# Tuning a nanobody against a nucleotidyltransferase domain

The target is a polymerase beta nucleotidyltransferase domain-containing protein from the Microgenomates group, possibly just one domain of it.

Target sequence: MNINIDTKKLQDICETYDISYLGLFGSYAIGQEREDSDVDLLVDFNNTKSLLEKGRVLIELQNLFNREVDLVSRKNIKPSLKPFINNQLITLYGEK

Starting binder, a 112-residue nanobody: EVQLVESGGGLVQAGGSLRLSCVASGITDGFNNAAWYRQPPGNERDWVATIFGDLLTYADSVKGRFTVSRDNAKNTLYLQMNSLEPEDTATYYCWDASRNIWGQGTLVTVSS

Modelled complex:
Amino acid sequence: MNINIDTKKLQDICETYDISYLGLFGSYAIGQEREDSDVDLLVDFNNTKSLLEKGRVLIELQNLFNREVDLVSRKNIKPSLKPFINNQLITLYGEK
Amino acid sequence: EVQLVESGGGLVQAGGSLRLSCVASGITDGFNNAAWYRQPPGNERDWVATIFGDLLTYADSVKGRFTVSRDNAKNTLYLQMNSLEPEDTATYYCWDASRNIWGQGTLVTVSS
């Protein structure tokens, strides 16, 4: 199932919230998503964000994808999950 | 079973253009989620461009010069590279993210 995403809105969100990296993993990355699947996104920020700011980022990304988003910070990934994420992480914004 | 083969690399003068192709064999549904990466000599593999559905994203170093596209009737991913600079010298790899398979790479050398 294809997702239509406005590239300019993606860039605007990342710039507005000082996102240094945004990547896609999980079922959407491997093409095995269901209609009700969450979009799994890995995020890094250039600076520390408050809970309110992170909540705003989540809402903006859910509006962009028109889907539920599961937003994971790189620092919060369990070590056991890192190989699975790193193996099929699709870069959407930024480098690293 | 599924293999990706890049082609179109070579030696080019600075300011020139090249178009890279990545042909996928053994599939009928083409590319959906794919990317180009490059590995400069002696360095790590760097991200160049992503195609995800209709979303096209580019590394800052190539924005405005490179264009990723696909022709799924031909099972082919393209990278159009314009205004090439010596810093673009690298082995370029295509990646089918959905299947997690990589091509063998094609060398691009940009001379000053």

The site on the target combines a hydrophobic patch (I3, I5, L10, L24 and Y28) with the strand from I90 to L92 and neighboring Q88 and L89. Numbering is sequential along each chain and follows no antibody scheme.

All structures and binding effects here are computed, and none is measured. Each mutant is made from, and compared with, the best design so far, called the baseline.

## T50S and F52E

In the binder's CDR2, T50 hydrogen-bonds to the backbone of target T91, and F52 lies against target I3, I5, L24, Y28 and L92. Would you expect T50S with F52E to help the binder engage?

No, engagement is predicted to suffer greatly, and the starting design remains the baseline. No reliable pose emerges. Putting a charge into a hydrophobic patch is a likely cost, though serine may contribute too.

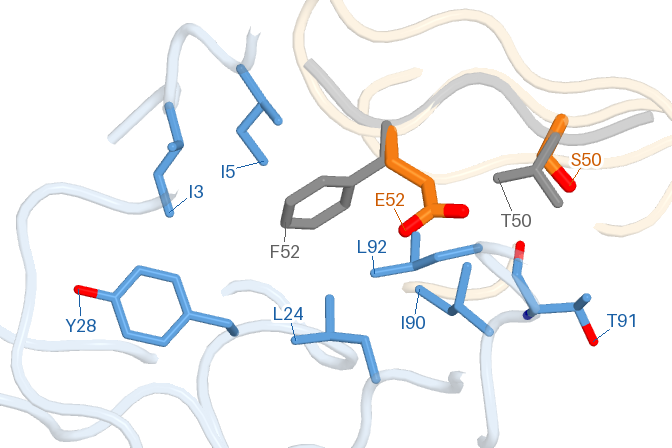
F52E and T50S laid onto the baseline pose near target I3, I5, L24, Y28 and T91, with old side chains gray, new ones orange and target residues blue. Only one of the repeated predictions is pictured each time, with dashes for its possible hydrogen bonds; a bond that most other predictions lack is treated as absent in the text.

## T57A and A97G

Binder T57 touches target L92 and hydrogen-bonds to its backbone, while binder A97 rests on target I90. Can you tell whether T57A with A97G leaves binding better or worse?

Worse, by prediction, so neither is kept. The binder's placement becomes uncertain. Both substitutions trim side chains facing the target strand, which plausibly loosens the fit.

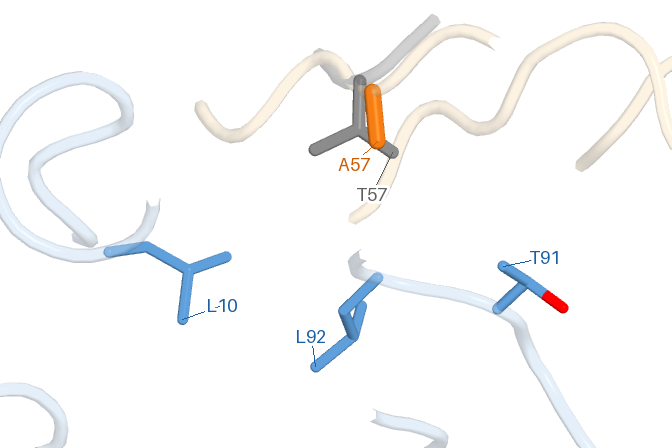
T57A beside target L10, T91 and L92.

## L55I and A59R

Binder L55 nestles against target I5, T7, L10 and L92, whereas binder A59 only grazes target E95. Which direction does binding move with L55I and A59R?

Sharply downward in the prediction, and the baseline stands. Arginine might seem a natural partner for glutamate, but there is no dependable pose to show such a pairing. Isoleucine's earlier branching may fit poorly, or arginine may be too bulky.

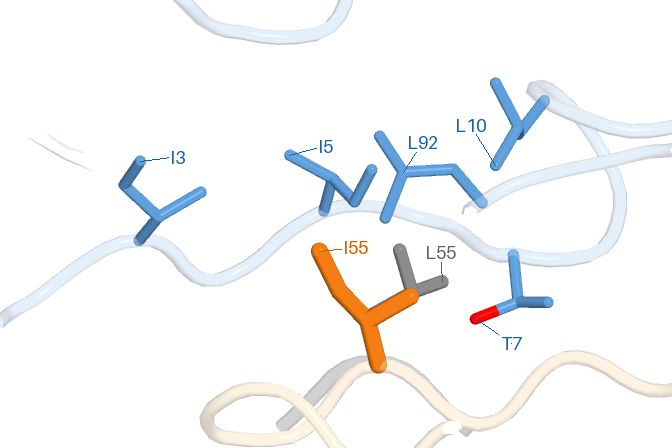
L55I among target I3, I5, T7, L10 and L92.

## N32Y, D54Q and A59V

Binder N32 has no steady contact, binder D54 brushes target I3 and N4, and binder A59 grazes target E95. Would you expect N32Y, D54Q and A59V to help?

No, they are predicted to hinder engagement and are dropped. Y32 now touches target M1 and hydrogen-bonds to its backbone, V59 leans on target E95, and Q54 stays marginal. These added contacts do not explain the decline.

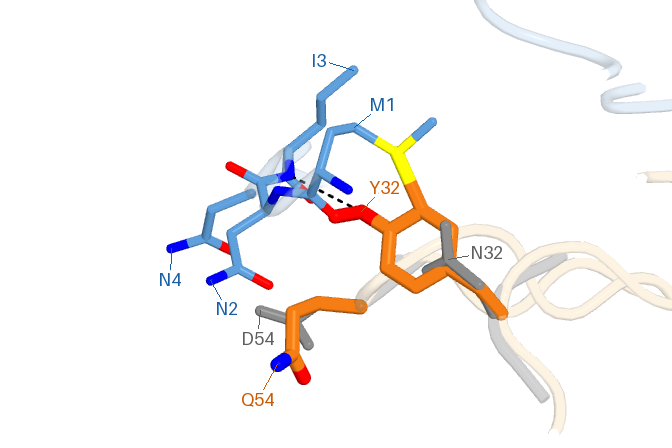
N32Y and D54Q with target M1, N2, I3 and N4.

## S98P

In the binder's CDR3, S98 lightly touches target A29 and I30. Does S98P leave binding better or worse than the baseline?

Better, by prediction, and S98P joins the baseline. P98 settles against target I30, and its backbone hydrogen-bonds to target Q88. Proline offers a nonpolar ring to the isoleucine and restricts backbone motion, so it may hold the loop in a suitable shape.

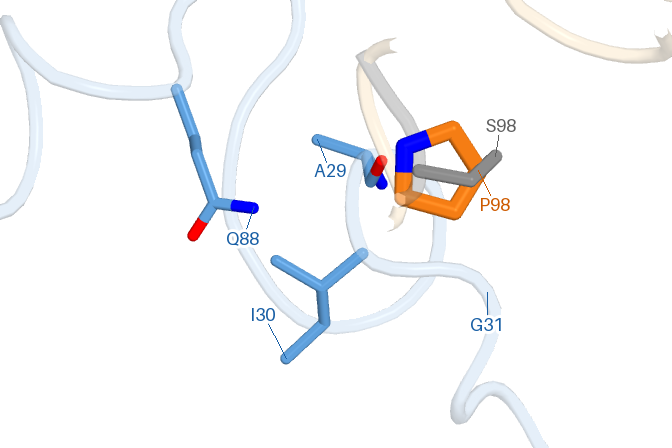
S98P near target A29, I30, G31 and Q88.

## N33F, F52L and D54A

Binder N33 hydrogen-bonds to the backbone of target Y28 and touches target I90. Binder F52 covers target I3, I5, L24 and Y28, while binder D54 skims target I3, N4 and T7. Which direction does binding move with N33F, F52L and D54A?

Far downward, as computed, so all are discarded. No trustworthy pose results. Phenylalanine cannot make asparagine's side-chain hydrogen bond, and leucine offers less surface than an aromatic ring. Either loss could matter.

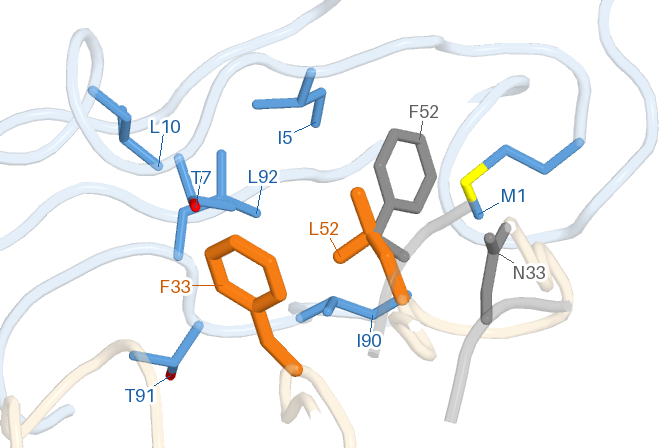
F52L and N33F with target I5, L10, I90 and L92.

## D54N, L55D and N100D

Binder D54 skims target I3, N4 and T7, binder L55 meets target I5, T7 and L10, and binder N100 touches target Q88. Would you expect D54N, L55D and N100D to help?

No, predicted engagement is much poorer, and the baseline is unchanged. The mutant cannot be placed with confidence. L55D is the chief suspect, since burying a carboxylate among nonpolar side chains costs it its surrounding water, but its effect is not isolated.

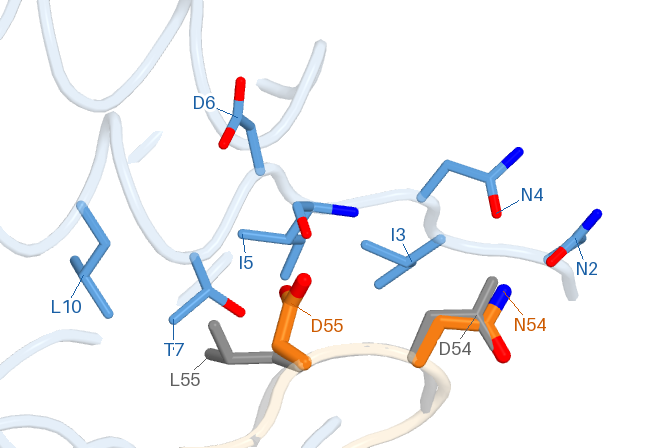
L55D and D54N laid onto the baseline pose near target I3, N4, I5, T7 and L10.

## F52L, L56A and T57E

Binder F52 covers the hydrophobic patch, the backbone of binder L56 hydrogen-bonds to target T7, and binder T57 touches and hydrogen-bonds to target L92. Do F52L, L56A and T57E leave binding better or worse?

Much worse in the model, so none is retained. The pose is unresolved. Shrinking two nonpolar side chains while adding a charge beside target L92 probably makes CDR2 a poorer match for this oily surface.

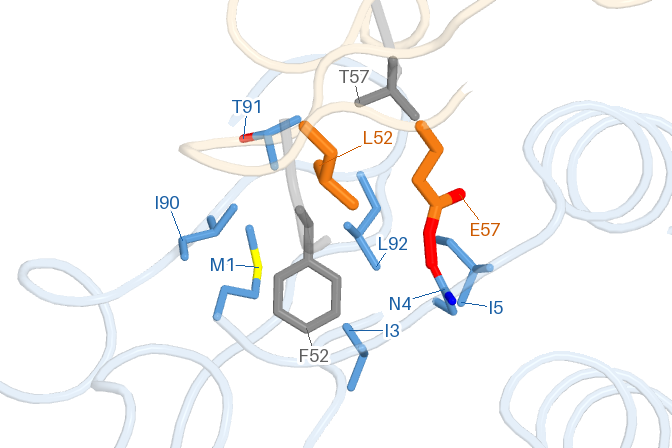
F52L and T57E with target I3, I5, I90, T91 and L92.

## N33D, L55I and T57Y

Binder N33 and T57 hydrogen-bond to the backbones of target Y28 and L92, respectively, and binder L55 meets target I5, T7 and L10. Which direction does binding move with N33D, L55I and T57Y?

Steeply downward, by prediction, and the baseline holds. There is no convincing pose to inspect. Aspartate lacks asparagine's hydrogen-bond donor, and tyrosine may crowd the strand. L55I has now appeared in two poor mutants, though never alone.

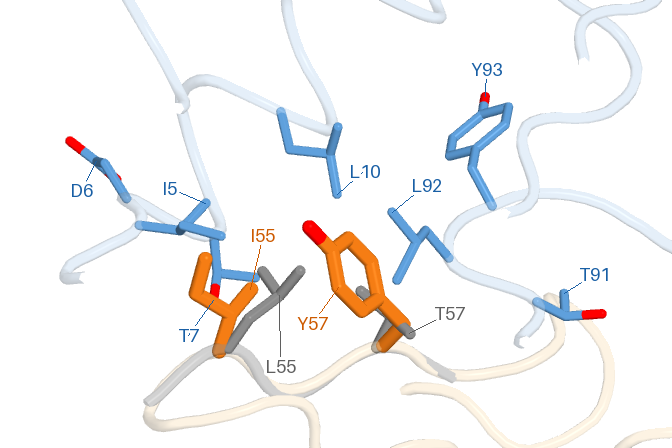
T57Y and L55I laid onto the baseline pose near target I5, T7, L10 and L92.

## T50N and L55Y

Binder T50 hydrogen-bonds to the backbone of target T91, and binder L55 sits against target I5, T7 and L10. Would you expect T50N with L55Y to help?

No, the pair is predicted to hinder engagement severely and is set aside. No reliable pose is found. Asparagine may misplace the hydrogen bond to the strand, but this pair cannot show which substitution is responsible.

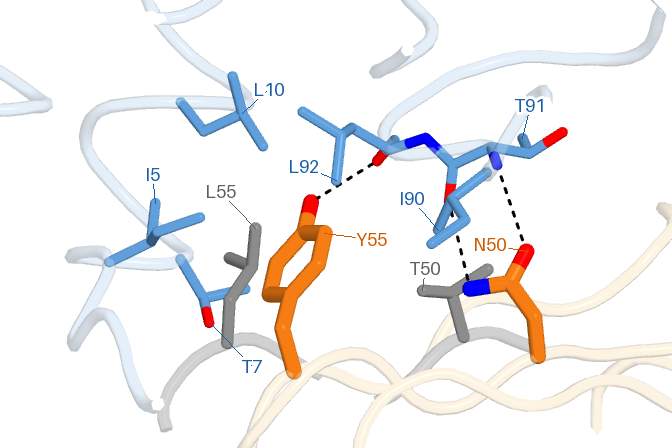
L55Y and T50N with target I5, T7, L10, T91 and L92.

## T57I

Binder T57 both touches target L92 and hydrogen-bonds to its backbone. Can you tell whether T57I leaves binding better or worse?

Neither: predicted binding is about equal, and threonine stays. I57 still touches target L92 but loses the hydrogen bond. Binder F52 also loses target I5, binder L55 loses target L10, and binder L56 loses its backbone bond to target T7. Extra nonpolar surface may compensate, and the hydroxyl at 57 appears dispensable.

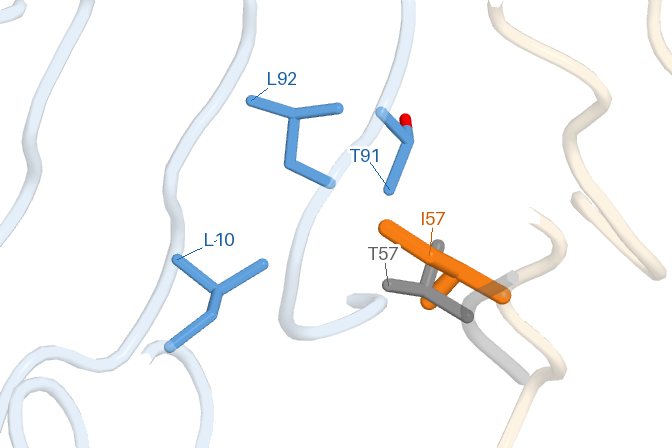
T57I beside target L10, T91 and L92.

## N33Y, L55F and N100R

Binder N33 engages target I90 and the Y28 backbone, binder L55 meets target I5, T7 and L10, and binder N100 touches target Q88. Which direction does binding move with N33Y, L55F and N100R?

A long way downward in the prediction, so the baseline remains. The binding arrangement is uncertain. All three side chains grow, making crowding plausible, and every mutant replacing N33 has fared badly, always with other substitutions alongside.

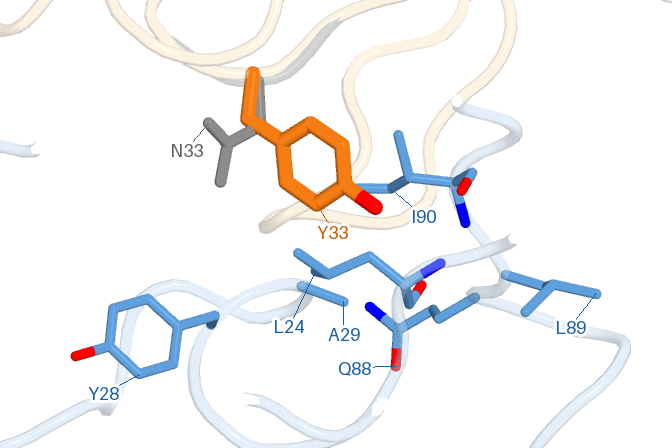
N33Y laid onto the baseline pose near target Y28, A29 and I90.

## W95R, P98L and N100Y

Binder W95 spans target Q88, L89 and I90, binder P98 engages target I30 and Q88, and binder N100 also touches that glutamine. Would you expect W95R, P98L and N100Y to help?

No, modelled engagement is far poorer, and none is adopted. No clear pose emerges. Exchanging tryptophan's broad ring for a flexible, charged chain may remove an important support, although the other CDR3 substitutions could share the blame.

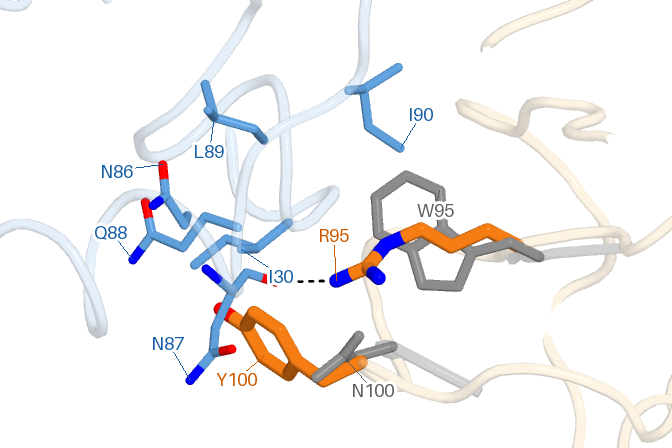
W95R and N100Y with target N87, Q88, L89 and I90.

## L55Y and P98M

Binder L55 meets target I5, T7 and L10. Binder P98 touches target I30, and its backbone hydrogen-bonds to target Q88. Do L55Y and P98M leave binding better or worse?

Better, as computed, and both enter the baseline. Y55 keeps leucine's contacts, reaches target L92 and hydrogen-bonds to its backbone. M98 touches target I30 and G31 but gives up the Q88 bond.

Elsewhere, binder L56 and T57 lose their hydrogen bonds, and binder W47 shifts from target G94 to E95. Binder D60 gains a backbone hydrogen bond to that glutamate, although their like charges come close.

Tyrosine plausibly suits a nonpolar surface edged by exposed backbone, but the credit cannot be divided. Its acceptance here casts suspicion on T50N in the earlier pairing.

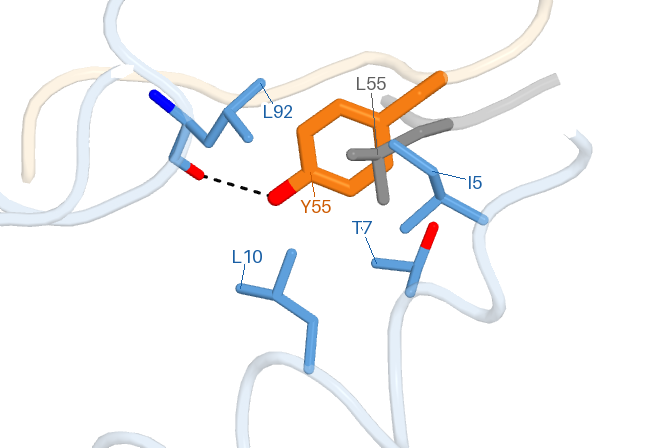
L55Y among target I5, T7, L10 and L92.

## F52W, T57S and A59L

Binder F52 now contacts target I3, I5, L24 and I90, binder T57 rests on target L92, and binder A59 grazes target E95. Which direction does binding move with F52W, T57S and A59L?

Downward, by prediction, so they are dropped. W52 trades target I5 and I90 for Y28 and F65, hydrogen-bonding to the Y28 backbone. S57 exchanges packing against target L92 for a bond to its backbone. L59 meets target E95, which binder W47 no longer touches and binder D60 no longer hydrogen-bonds. The larger side chains may displace more useful contacts than they add.

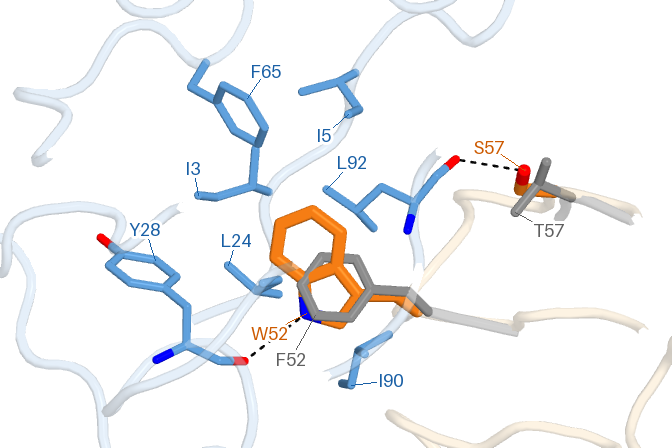
F52W and T57S with target I3, L24, Y28, F65 and L92.

## F52Y

Binder F52 lies against target I3, I5, L24 and I90. Would you expect F52Y, which adds only a hydroxyl, to help?

No, it is predicted to hinder engagement greatly, and phenylalanine stays. Y52 touches target I5 and L92, losing I3, L24 and I90. In this background, the hydroxyl may lack a good partner and draw the ring off much of the patch.

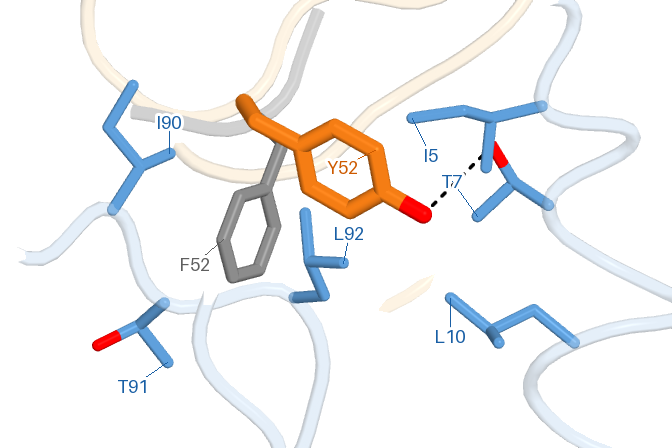
F52Y, with the old binder laid onto the new pose, near target I5, I90 and L92.

## A97V and M98P

Binder A97 rests on target I90, and binder M98 touches target I30 and G31. Do A97V and M98P leave binding better or worse?

Neither: computed binding looks about equal, so the baseline is kept. V97 touches target Q88 and I90, P98 touches target I30, and both make backbone hydrogen bonds to target Q88. Binder N100 also reaches that glutamine, while binder W95 trades target I90 for N87. Gains and losses may cancel.

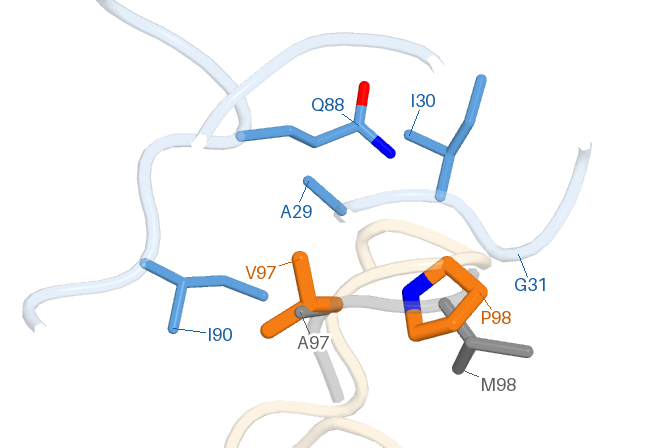
A97V and M98P near target I30, G31, Q88 and I90.

## D29N, F52Y and M98P

Binder D29 has no steady contact, binder F52 covers target I3, I5, L24 and I90, and binder M98 touches target I30 and G31. Which direction does binding move with D29N, F52Y and M98P?

Upward, by prediction, and all three are carried forward. Y52 lies against target N2, I3, I5 and L24 and hydrogen-bonds to the I3 backbone. P98 retains target I30, and binder N29 still has no steady partner. Binder N33 gains a hydrogen bond to target N2, and binder N100 reaches target N87.

Since F52Y alone fared badly, its effect appears to depend on D29N, M98P or both. They may permit a pose that satisfies the hydroxyl while keeping the ring on the patch.

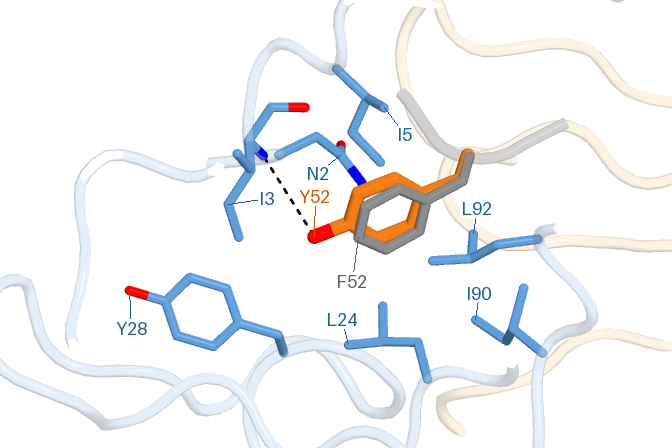
F52Y among target N2, I3, I5, L24 and Y28.

## What this target wants from a binder

The best design overall carries D29N, F52Y, L55Y and S98P, and is predicted to bind far better than the starting nanobody.

Final sequence: EVQLVESGGGLVQAGGSLRLSCVASGITNGFNNAAWYRQPPGNERDWVATIYGDYLTYADSVKGRFTVSRDNAKNTLYLQMNSLEPEDTATYYCWDAPRNIWGQGTLVTVSS

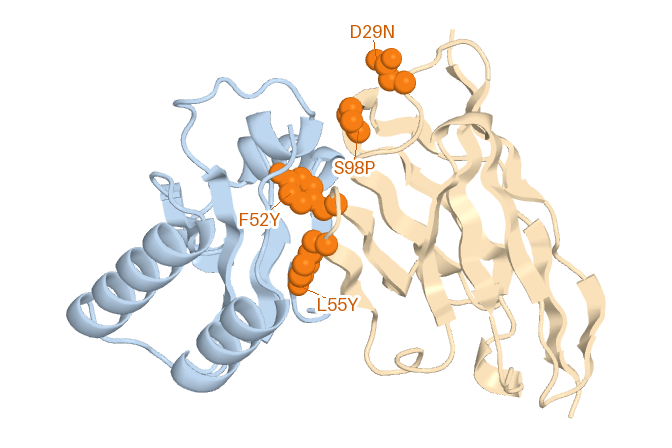
The whole final complex, with the target pale blue, the binder pale orange and the side chains that differ from the start shown as orange spheres.

The predictions favor a CDR2 that covers the target's hydrophobic patch, with an aromatic ring at binder position 52 and leucine or tyrosine at 55. The best design has tyrosine at both, adding hydrogen bonds to the backbones of target I3 and L92, although Y52 depends on its background.

Around that core, the favored designs keep the compact, polar binder residues N33 and T50 bonded to target backbone, W47 against target T91, and W95 and a small A97 against target I90. Their individual importance is inferred, since none was changed alone. Binder position 98 suits nonpolar proline or methionine beside target I30, and 57 accepts threonine or isoleucine.

The predictions argue against charges at binder positions 52, 55, 57 and 95, leucine at 52, isoleucine at 55, and replacements of N33 or T50, though all this evidence comes from combined substitutions. Extra contacts at the rim, from binder positions 32 and 59, brought no predicted gain in the mutants that enlarged those side chains.